Mutating a minibinder against a DUF3024 protein

The target was a DUF3024 domain-containing protein from Chloroflexota, possibly one domain of it: MNPTEYLIVIKTTIVANPIIASHQITRQRSSDYDAYIRVIASFIDNSRLEIMEYARITVEDDMELTRYSYHWMDSDNNLLIRWDNAEHYPDLPNFPYHLHDGDEKNVVPGEPMNISRVLDLIAERLEK

The starting design was a 63-residue minibinder: MTLEEAVARMTPAERAAFEAYKESSKTNPDDSDGFSELIDIAFSLGGEGEIMDRLQEAVEAAR

This is the structural model for those sequences.
Amino acid sequence: MNPTEYLIVIKTTIVANPIIASHQITRQRSSDYDAYIRVIASFIDNSRLEIMEYARITVEDDMELTRYSYHWMDSDNNLLIRWDNAEHYPDLPNFPYHLHDGDEKNVVPGEPMNISRVLDLIAERLEK
Amino acid sequence: MTLEEAVARMTPAERAAFEAYKESSKTNPDDSDGFSELIDIAFSLGGEGEIMDRLQEAVEAAR
């Protein structure tokens, strides 16, 4: 898979997801080497997700998601959850994977995320 | 391309954004807007992966 194909997969994943009411790609770039995308998605409950992904081609000609931020907020722009892998919390279990739960200062250990996994977690939350 | 070569090729606006991101990353570890500016600089310089590595290394060194 190459960087251009990776962007198509991400955009297709967003378009195909039934809880997304609308989306806007705010930034998109690719080279032979890496891909970058930012999207703002609005969900059926009027919450929003700001998606940022930076991915690189590996030596095995596959794509690796190396940096991401998935910032989920309510209709008043209050933080619900942000999943992030920025390298800043080296003492946290599962470094660099972390999330901010309800408050920017409430940082807890996370797991590796991708857009499909984040959207599944949000869909589960919306079913409640 | 080396970091010194990349910096020499930046426009004044790109250089200001690069310096601002180095500063903001010290106190805001998850600055996605600043990271977006770094990406734009790397694309402007004509290569994403190798140039991006040099720029990220400089950001980490500045912390």

The site was a face of the target's strands and adjoining loops, rich in arginine, tyrosine and histidine. The binder laid its third helix across it, with Phe35, Ile39 and Phe43 making packing contacts and Asp33 and Asp40 forming salt bridges. From the preceding loop, its Asp30 reached the target's Arg82, His98 and His100. All structures and outcomes here were computed, and none was measured. Each step mutated the parent, the best binder up to that point.

Modeling suggested that, with Tyr21Asp and Phe43Glu, the binder lost affinity. Tyr21 had only grazed the target's Arg67, while Phe43 had rested on its Arg29 and Ser30. The variant had no reliable pose. Losing the Phe43 ring may have cost packing, but the mutations were not tested apart.

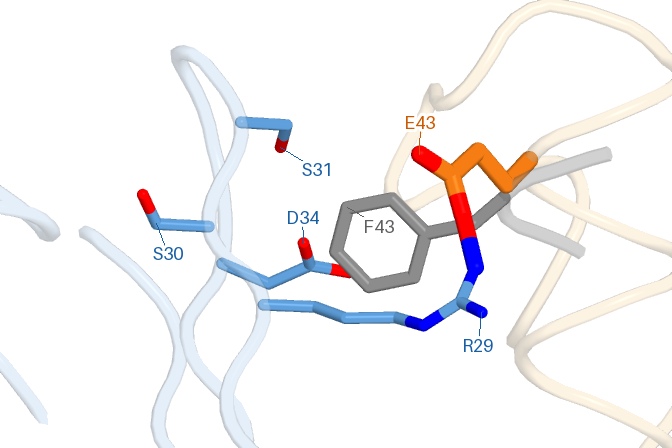
Phe43Glu near the target's Arg29, Ser30 and Asp34, with the old side chain gray, the new one orange and target residues blue. Each close-up shows one of several predicted models, with close polar atoms joined by dashes; the discussion ignores those that don't recur across predictions.

For Ile39Ala, the prediction was improved binding. Isoleucine had touched the target's Tyr36 and Tyr54, and alanine kept only Tyr36. However, Phe43 gained contact with the target's Ala35 and Tyr36, and Ser32 added a hydrogen bond to its Arg38. The smaller side chain probably let the helix settle closer. This became the parent.

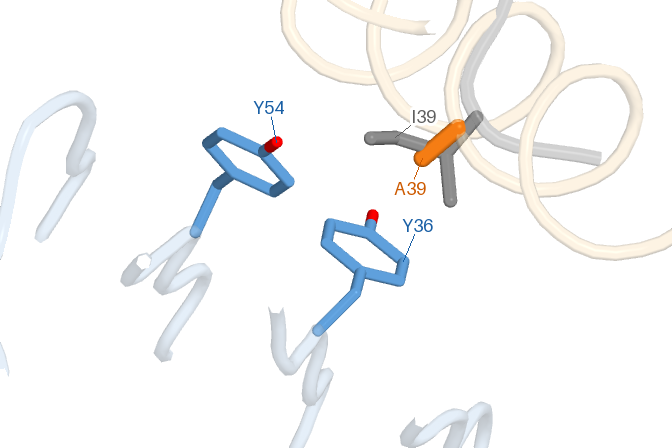
Ile39Ala beside the target's Tyr36 and Tyr54.

Once Ser36His, Phe43Tyr and Glu60Ala were made, the modeled interaction was badly undermined, and no dependable pose emerged. Ser36 had hydrogen-bonded to the target's Tyr36 and Arg38, where histidine may have been too bulky. Phe43's broad packing was also at stake. Removing Glu60's like-charge encounter with the target's Glu87 did not rescue the set.

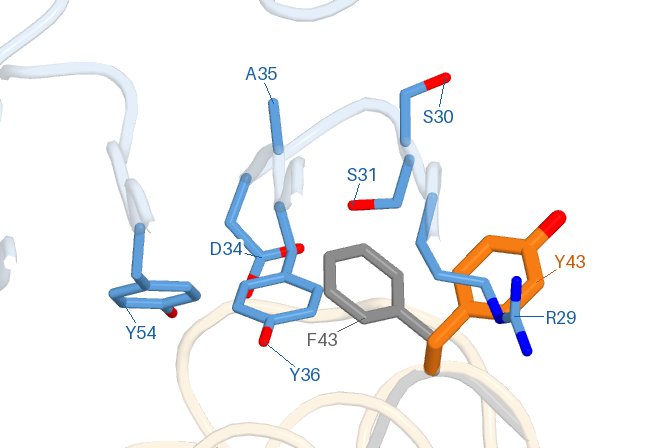
Phe43Tyr overlaid on the parent's pose, near the target's Arg29, Ala35 and Tyr36.

I'd call Asp31Gly a heavy loser in predicted binding. Asp31 had only brushed the target's Arg67, so contacts hardly explained why the variant could not be placed with confidence. Glycine may have loosened the loop carrying Asp30.

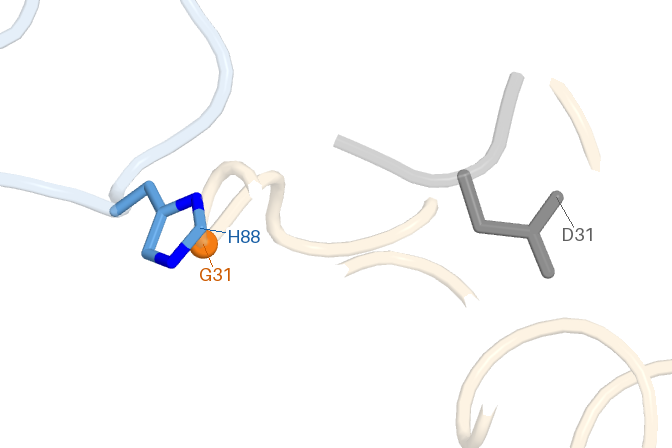
Asp31Gly overlaid on the parent's pose, near the target's His88.

Glu37Tyr with Glu60Asp fell far below the parent in the predictions, leaving the pose uncertain. Glu37 had formed a salt bridge with the target's Arg27, which tyrosine could not supply. That seemed a likelier cause than shortening the acid near the target's Glu87.

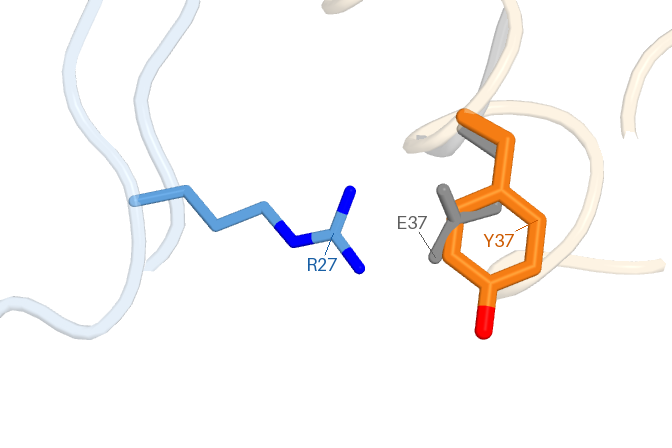
Glu37Tyr overlaid on the parent's pose, beside the target's Arg27.

The model estimated that Asp33Tyr and Gly49Met greatly diminished binding. Position 33 exchanged its salt bridge with the target's Arg38 for packing on that residue and a hydrogen bond to its Arg27. Met49 reached the target's Tyr33, Asp34 and Arg56, and Asp40 now touched its Tyr36, but Ser36 lost its hydrogen bond to that tyrosine. The added packing apparently could not replace the polar contacts.

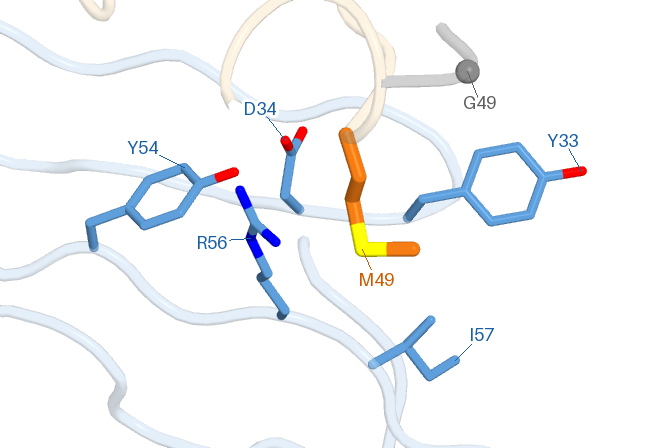
Gly49Met near the target's Tyr33, Asp34 and Arg56, with the parent overlaid on the new pose.

With Asp30Gln and Glu37Tyr, modeling suggested a steep loss of affinity and offered no trustworthy pose. Asp30 had paired with the target's Arg82 and hydrogen-bonded to its His88, His98 and His100, while Glu37 had paired with its Arg27. Neutralizing both acids against this arginine-rich surface was a plausible cause.

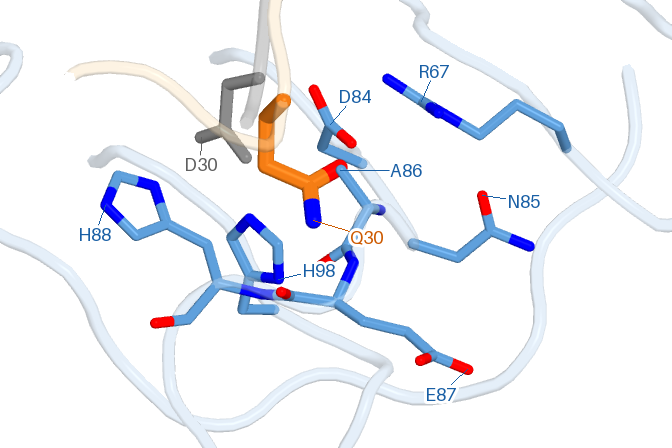
Asp30Gln overlaid on the parent's pose, near the target's Asp84, His88 and His98.

For Asp30Glu with Ser32Thr, the prediction was much improved binding. Glu30 kept the salt bridge and histidine hydrogen bonds, and added packing on the target's Ala86 and His98, though it remained near the like-charged Asp84 there. Thr32 gave up serine's bonds to the target's Arg38 and packed on its Met52. Longer reach and an extra methyl group may both have helped. The pair was carried forward.

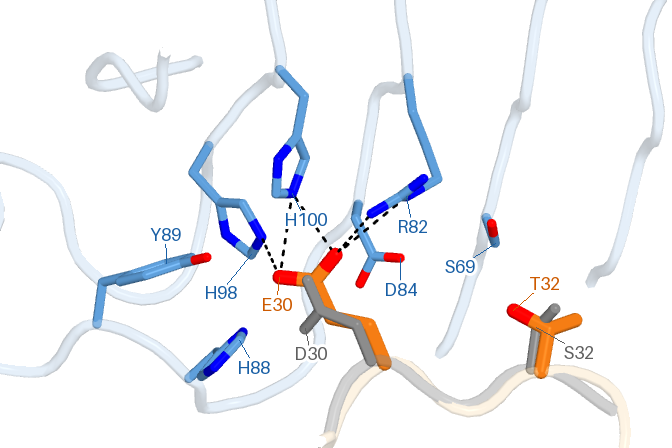
Asp30Glu and Ser32Thr with the target's Arg82, His88, His98 and His100.

Once Ile51Ser was made, the computed interaction was severely weakened and the pose became unreliable. Ile51, in the fourth helix, had no persistent contact with the target. I suspect its hydrophobic side chain supported the binder's own fold.

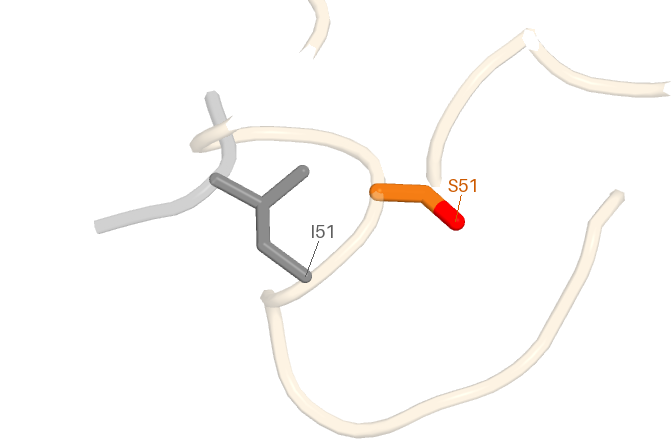
Ile51Ser overlaid on the parent's pose, with no target residue close enough to draw.

I'd call Glu30His, Phe35Tyr and Phe43Tyr a large predicted setback. His30 hydrogen-bonded to the target's Asp84 and His100 but formed no salt bridge with its Arg82. Tyr35 lost contact with the target's Tyr54, and Tyr43 traded much of the phenylalanine's packing for a hydrogen bond to the target's Asp34. Thr32 also bonded to the target's Glu50, but the new bonds seemed poor compensation.

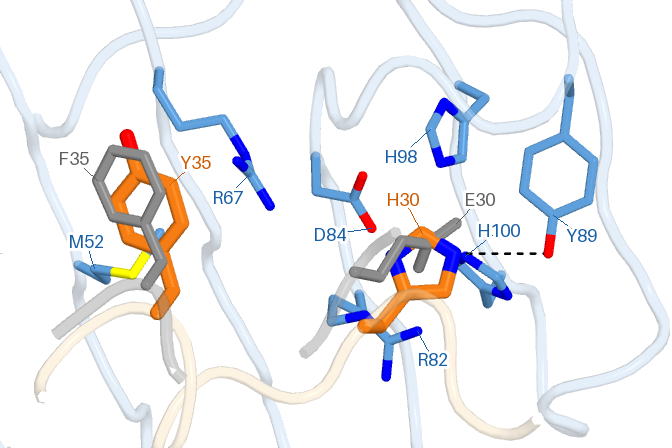
Glu30His and Phe35Tyr with the target's Met52, Arg67, Arg82 and Asp84.

Pro29Leu, Glu30Ala and Phe35Val greatly underperformed the parent in the model, with no credible pose. Pro29 had packed on the target's His88, and Phe35 among its Tyr36, Met52, Tyr54 and Arg67. Losing the proline's rigidity, Glu30's polar network or the ring could each have mattered.

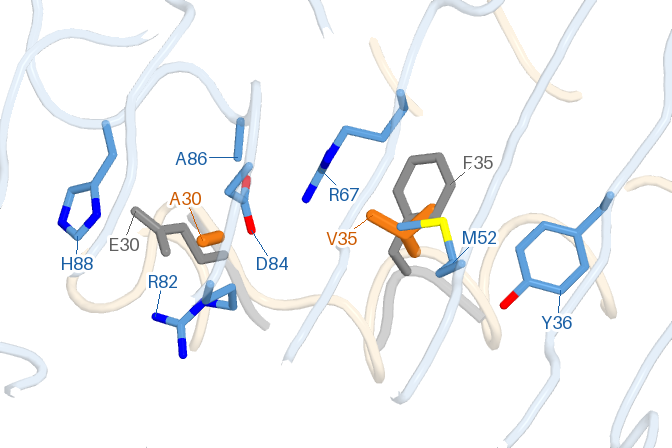
Glu30Ala and Phe35Val overlaid on the parent's pose, near the target's Tyr36, Met52, Arg82 and His88.

The model estimated that Pro29Asp, Phe43Asp and Ser44Gln sharply reduced binding, and it could not place the variant securely. Ser44 had scarcely reached the target's Arg29, whereas Pro29 and Phe43 had both supplied packing. Extra acids were apparently no substitute, even among so many arginines.

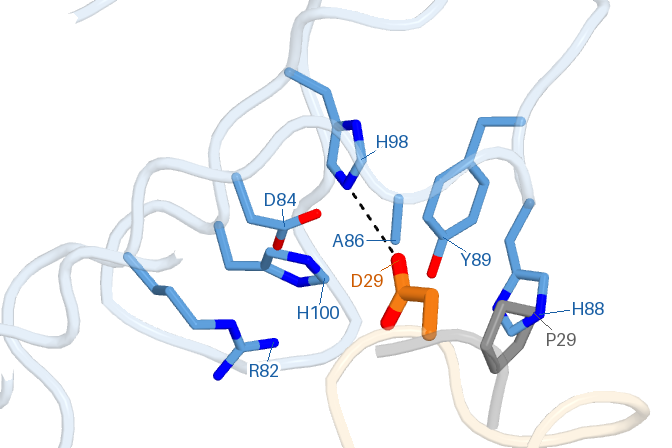
Pro29Asp near the target's Asp84, His88 and Tyr89.

Modeling suggested that Ser44Trp alone cost much affinity. Serine had lain just within reach of the target's Arg29. With no firm pose to inspect, I could only infer that the large indole crowded this end of the helix.

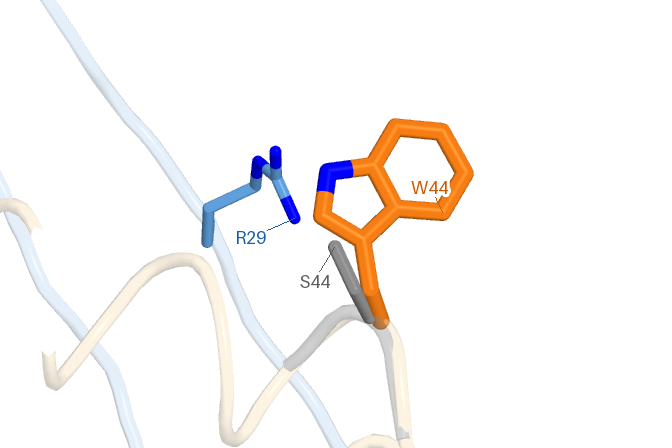
Ser44Trp overlaid on the parent's pose, beside the target's Arg29.

For Ala39Gly with Gly49Val, the prediction was far worse binding and an unresolved pose. Ala39 had packed on the target's Tyr36, and Gly49 had skimmed its Tyr33. Glycine removed the remaining methyl at position 39 and may have weakened the helix, though valine could also have fitted poorly.

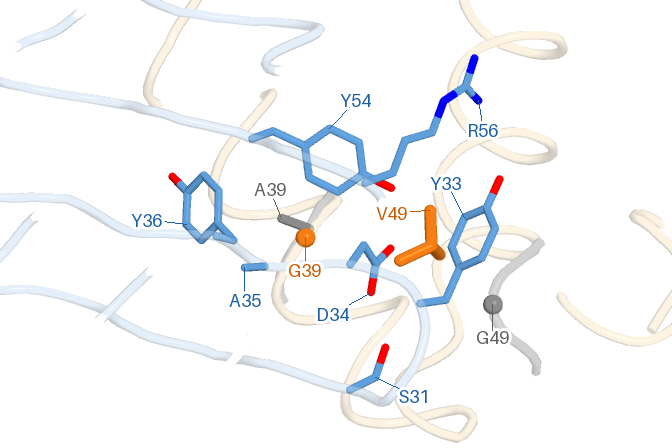
Gly49Val and Ala39Gly overlaid on the parent's pose, near the target's Tyr33, Asp34 and Tyr36.

Once Glu30Tyr, Thr32Ser and Met52His were made, the modeled interaction deteriorated greatly, with no convincing pose. The set removed the charge that had paired with the target's Arg82 and the threonine that had touched its Met52. The binder's own Met52 had packed on the target's Tyr54, a contact probably less suited to polar histidine.

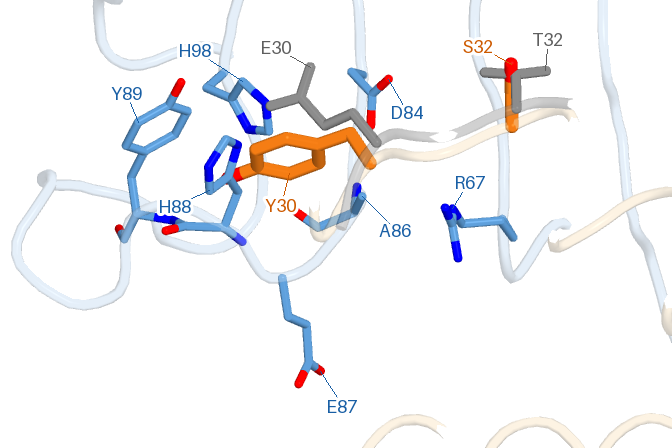
Glu30Tyr and Thr32Ser overlaid on the parent's pose, near the target's Arg67, Asp84 and His88.

I'd call Phe35Trp with Gly49Met a major loss in expected binding. No pose was well supported. Tryptophan may have overfilled Phe35's space between the target's Tyr36, Met52, Tyr54 and Arg67, but methionine also added bulk near its Tyr33.

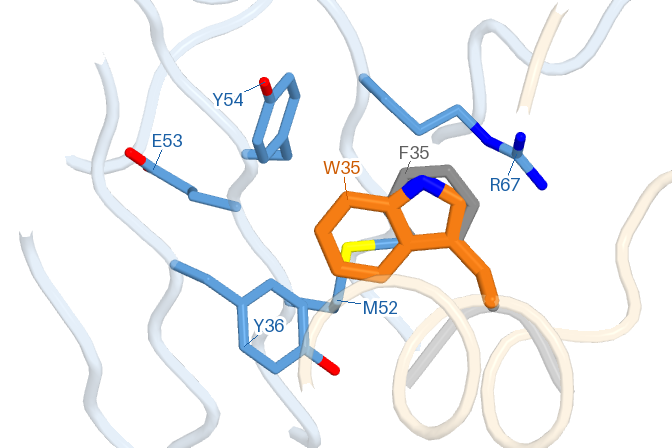
Phe35Trp overlaid on the parent's pose, among the target's Tyr36, Met52, Tyr54 and Arg67.

Asp33Glu roughly matched the parent in the predictions. The longer acid kept the salt bridge to the target's Arg38 but came near its like-charged Glu50. Charge seemed to matter more than length here, and the parent kept Asp33.

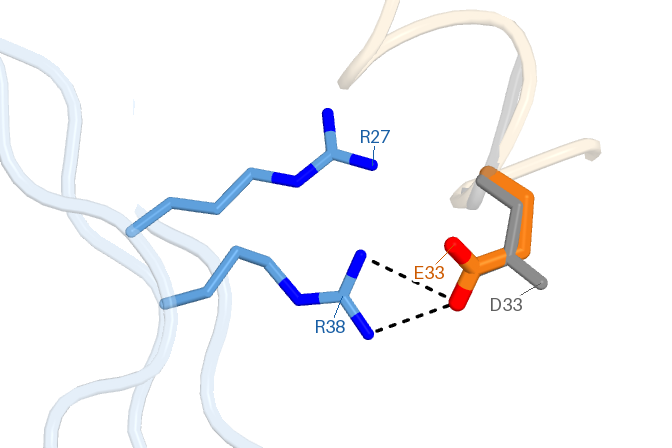
Asp33Glu with the target's Arg27 and Arg38.

The model estimated that Glu37Asp, Glu48Ala and Gly49Pro boosted binding. Asp37 preserved the salt bridge to the target's Arg27. Ala48 lightly touched the target's Ser31 and Asp34, where glutamate had made no lasting contact, and Pro49 packed on its Tyr33, Asp34 and Arg56. Phe43 also reached the target's Tyr54, and Ser44 hydrogen-bonded to its Arg29. Methionine at 49 had touched the same residues as proline, so proline's rigidity at the start of the fourth helix may have counted, though no mutation was isolated. All three were kept.

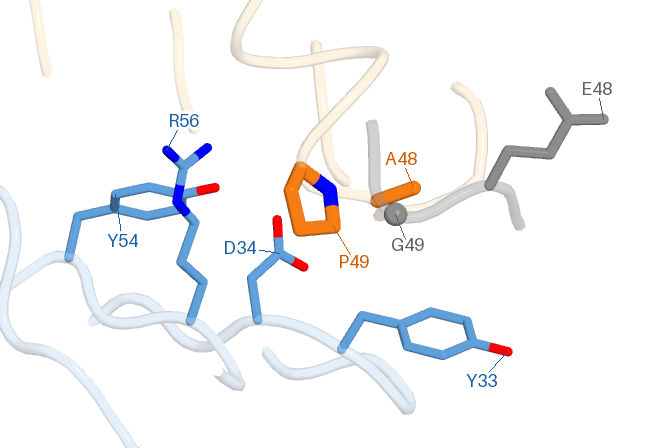
Gly49Pro and Glu48Ala with the target's Tyr33, Asp34 and Arg56.

Modeling suggested that, with Asp33Asn, Phe43Leu and Gly46Lys, the binder lost much of its affinity, and its placement became doubtful. Asparagine lacked the charge for the target's Arg38, and leucine lacked Phe43's broad ring. Lysine put a positive charge on a basic surface, where Gly46 had just grazed the target's Ser31. Any of these could have contributed.

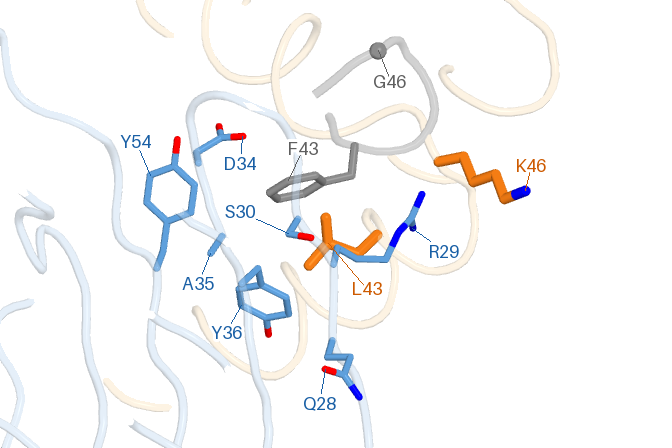
Phe43Leu and Gly46Lys overlaid on the parent's pose, near the target's Arg29, Ser30 and Tyr36.

The best design carried Asp30Glu, Ser32Thr, Glu37Asp, Ile39Ala, Glu48Ala and Gly49Pro. It had a confidently modeled interface and was predicted to bind far better than the start.

Its sequence was: MTLEEAVARMTPAERAAFEAYKESSKTNPEDTDGFSDLADIAFSLGGAPEIMDRLQEAVEAAR

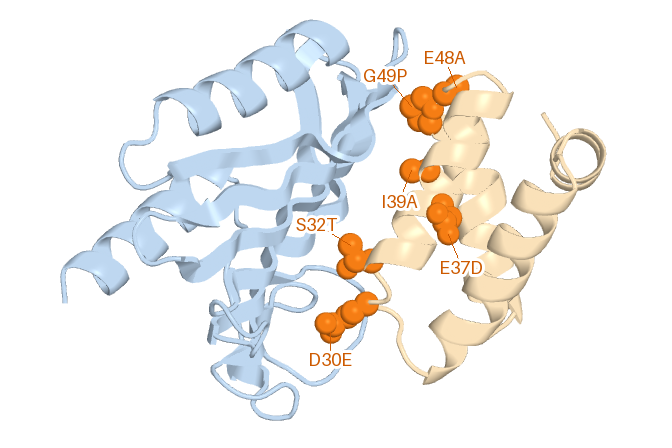
The final complex, with the target pale blue, the binder pale orange and side chains that differ from the start as orange spheres.

The predictions favored a binder that met this target's arginines with well-placed acids: glutamate at 30 for Arg82 and the nearby histidines, either acid at 33 for Arg38, and aspartates at 37 and 40 for Arg27 and Arg29. For packing, they favored phenylalanines at binder positions 35 and 43, alanine at 39 against the target's Tyr36, and threonine at 32 against its Met52. Small serines at 36 and 44 supplied hydrogen bonds, and prolines at 29 and 49 packed at either end of the interface.

The predictions disfavored neutralizing those acids or replacing either phenylalanine, although that evidence came from combined mutations. Single mutations warned against glycine at 31, tryptophan at 44 and serine at 51, so a residue with little target contact was not necessarily free to change.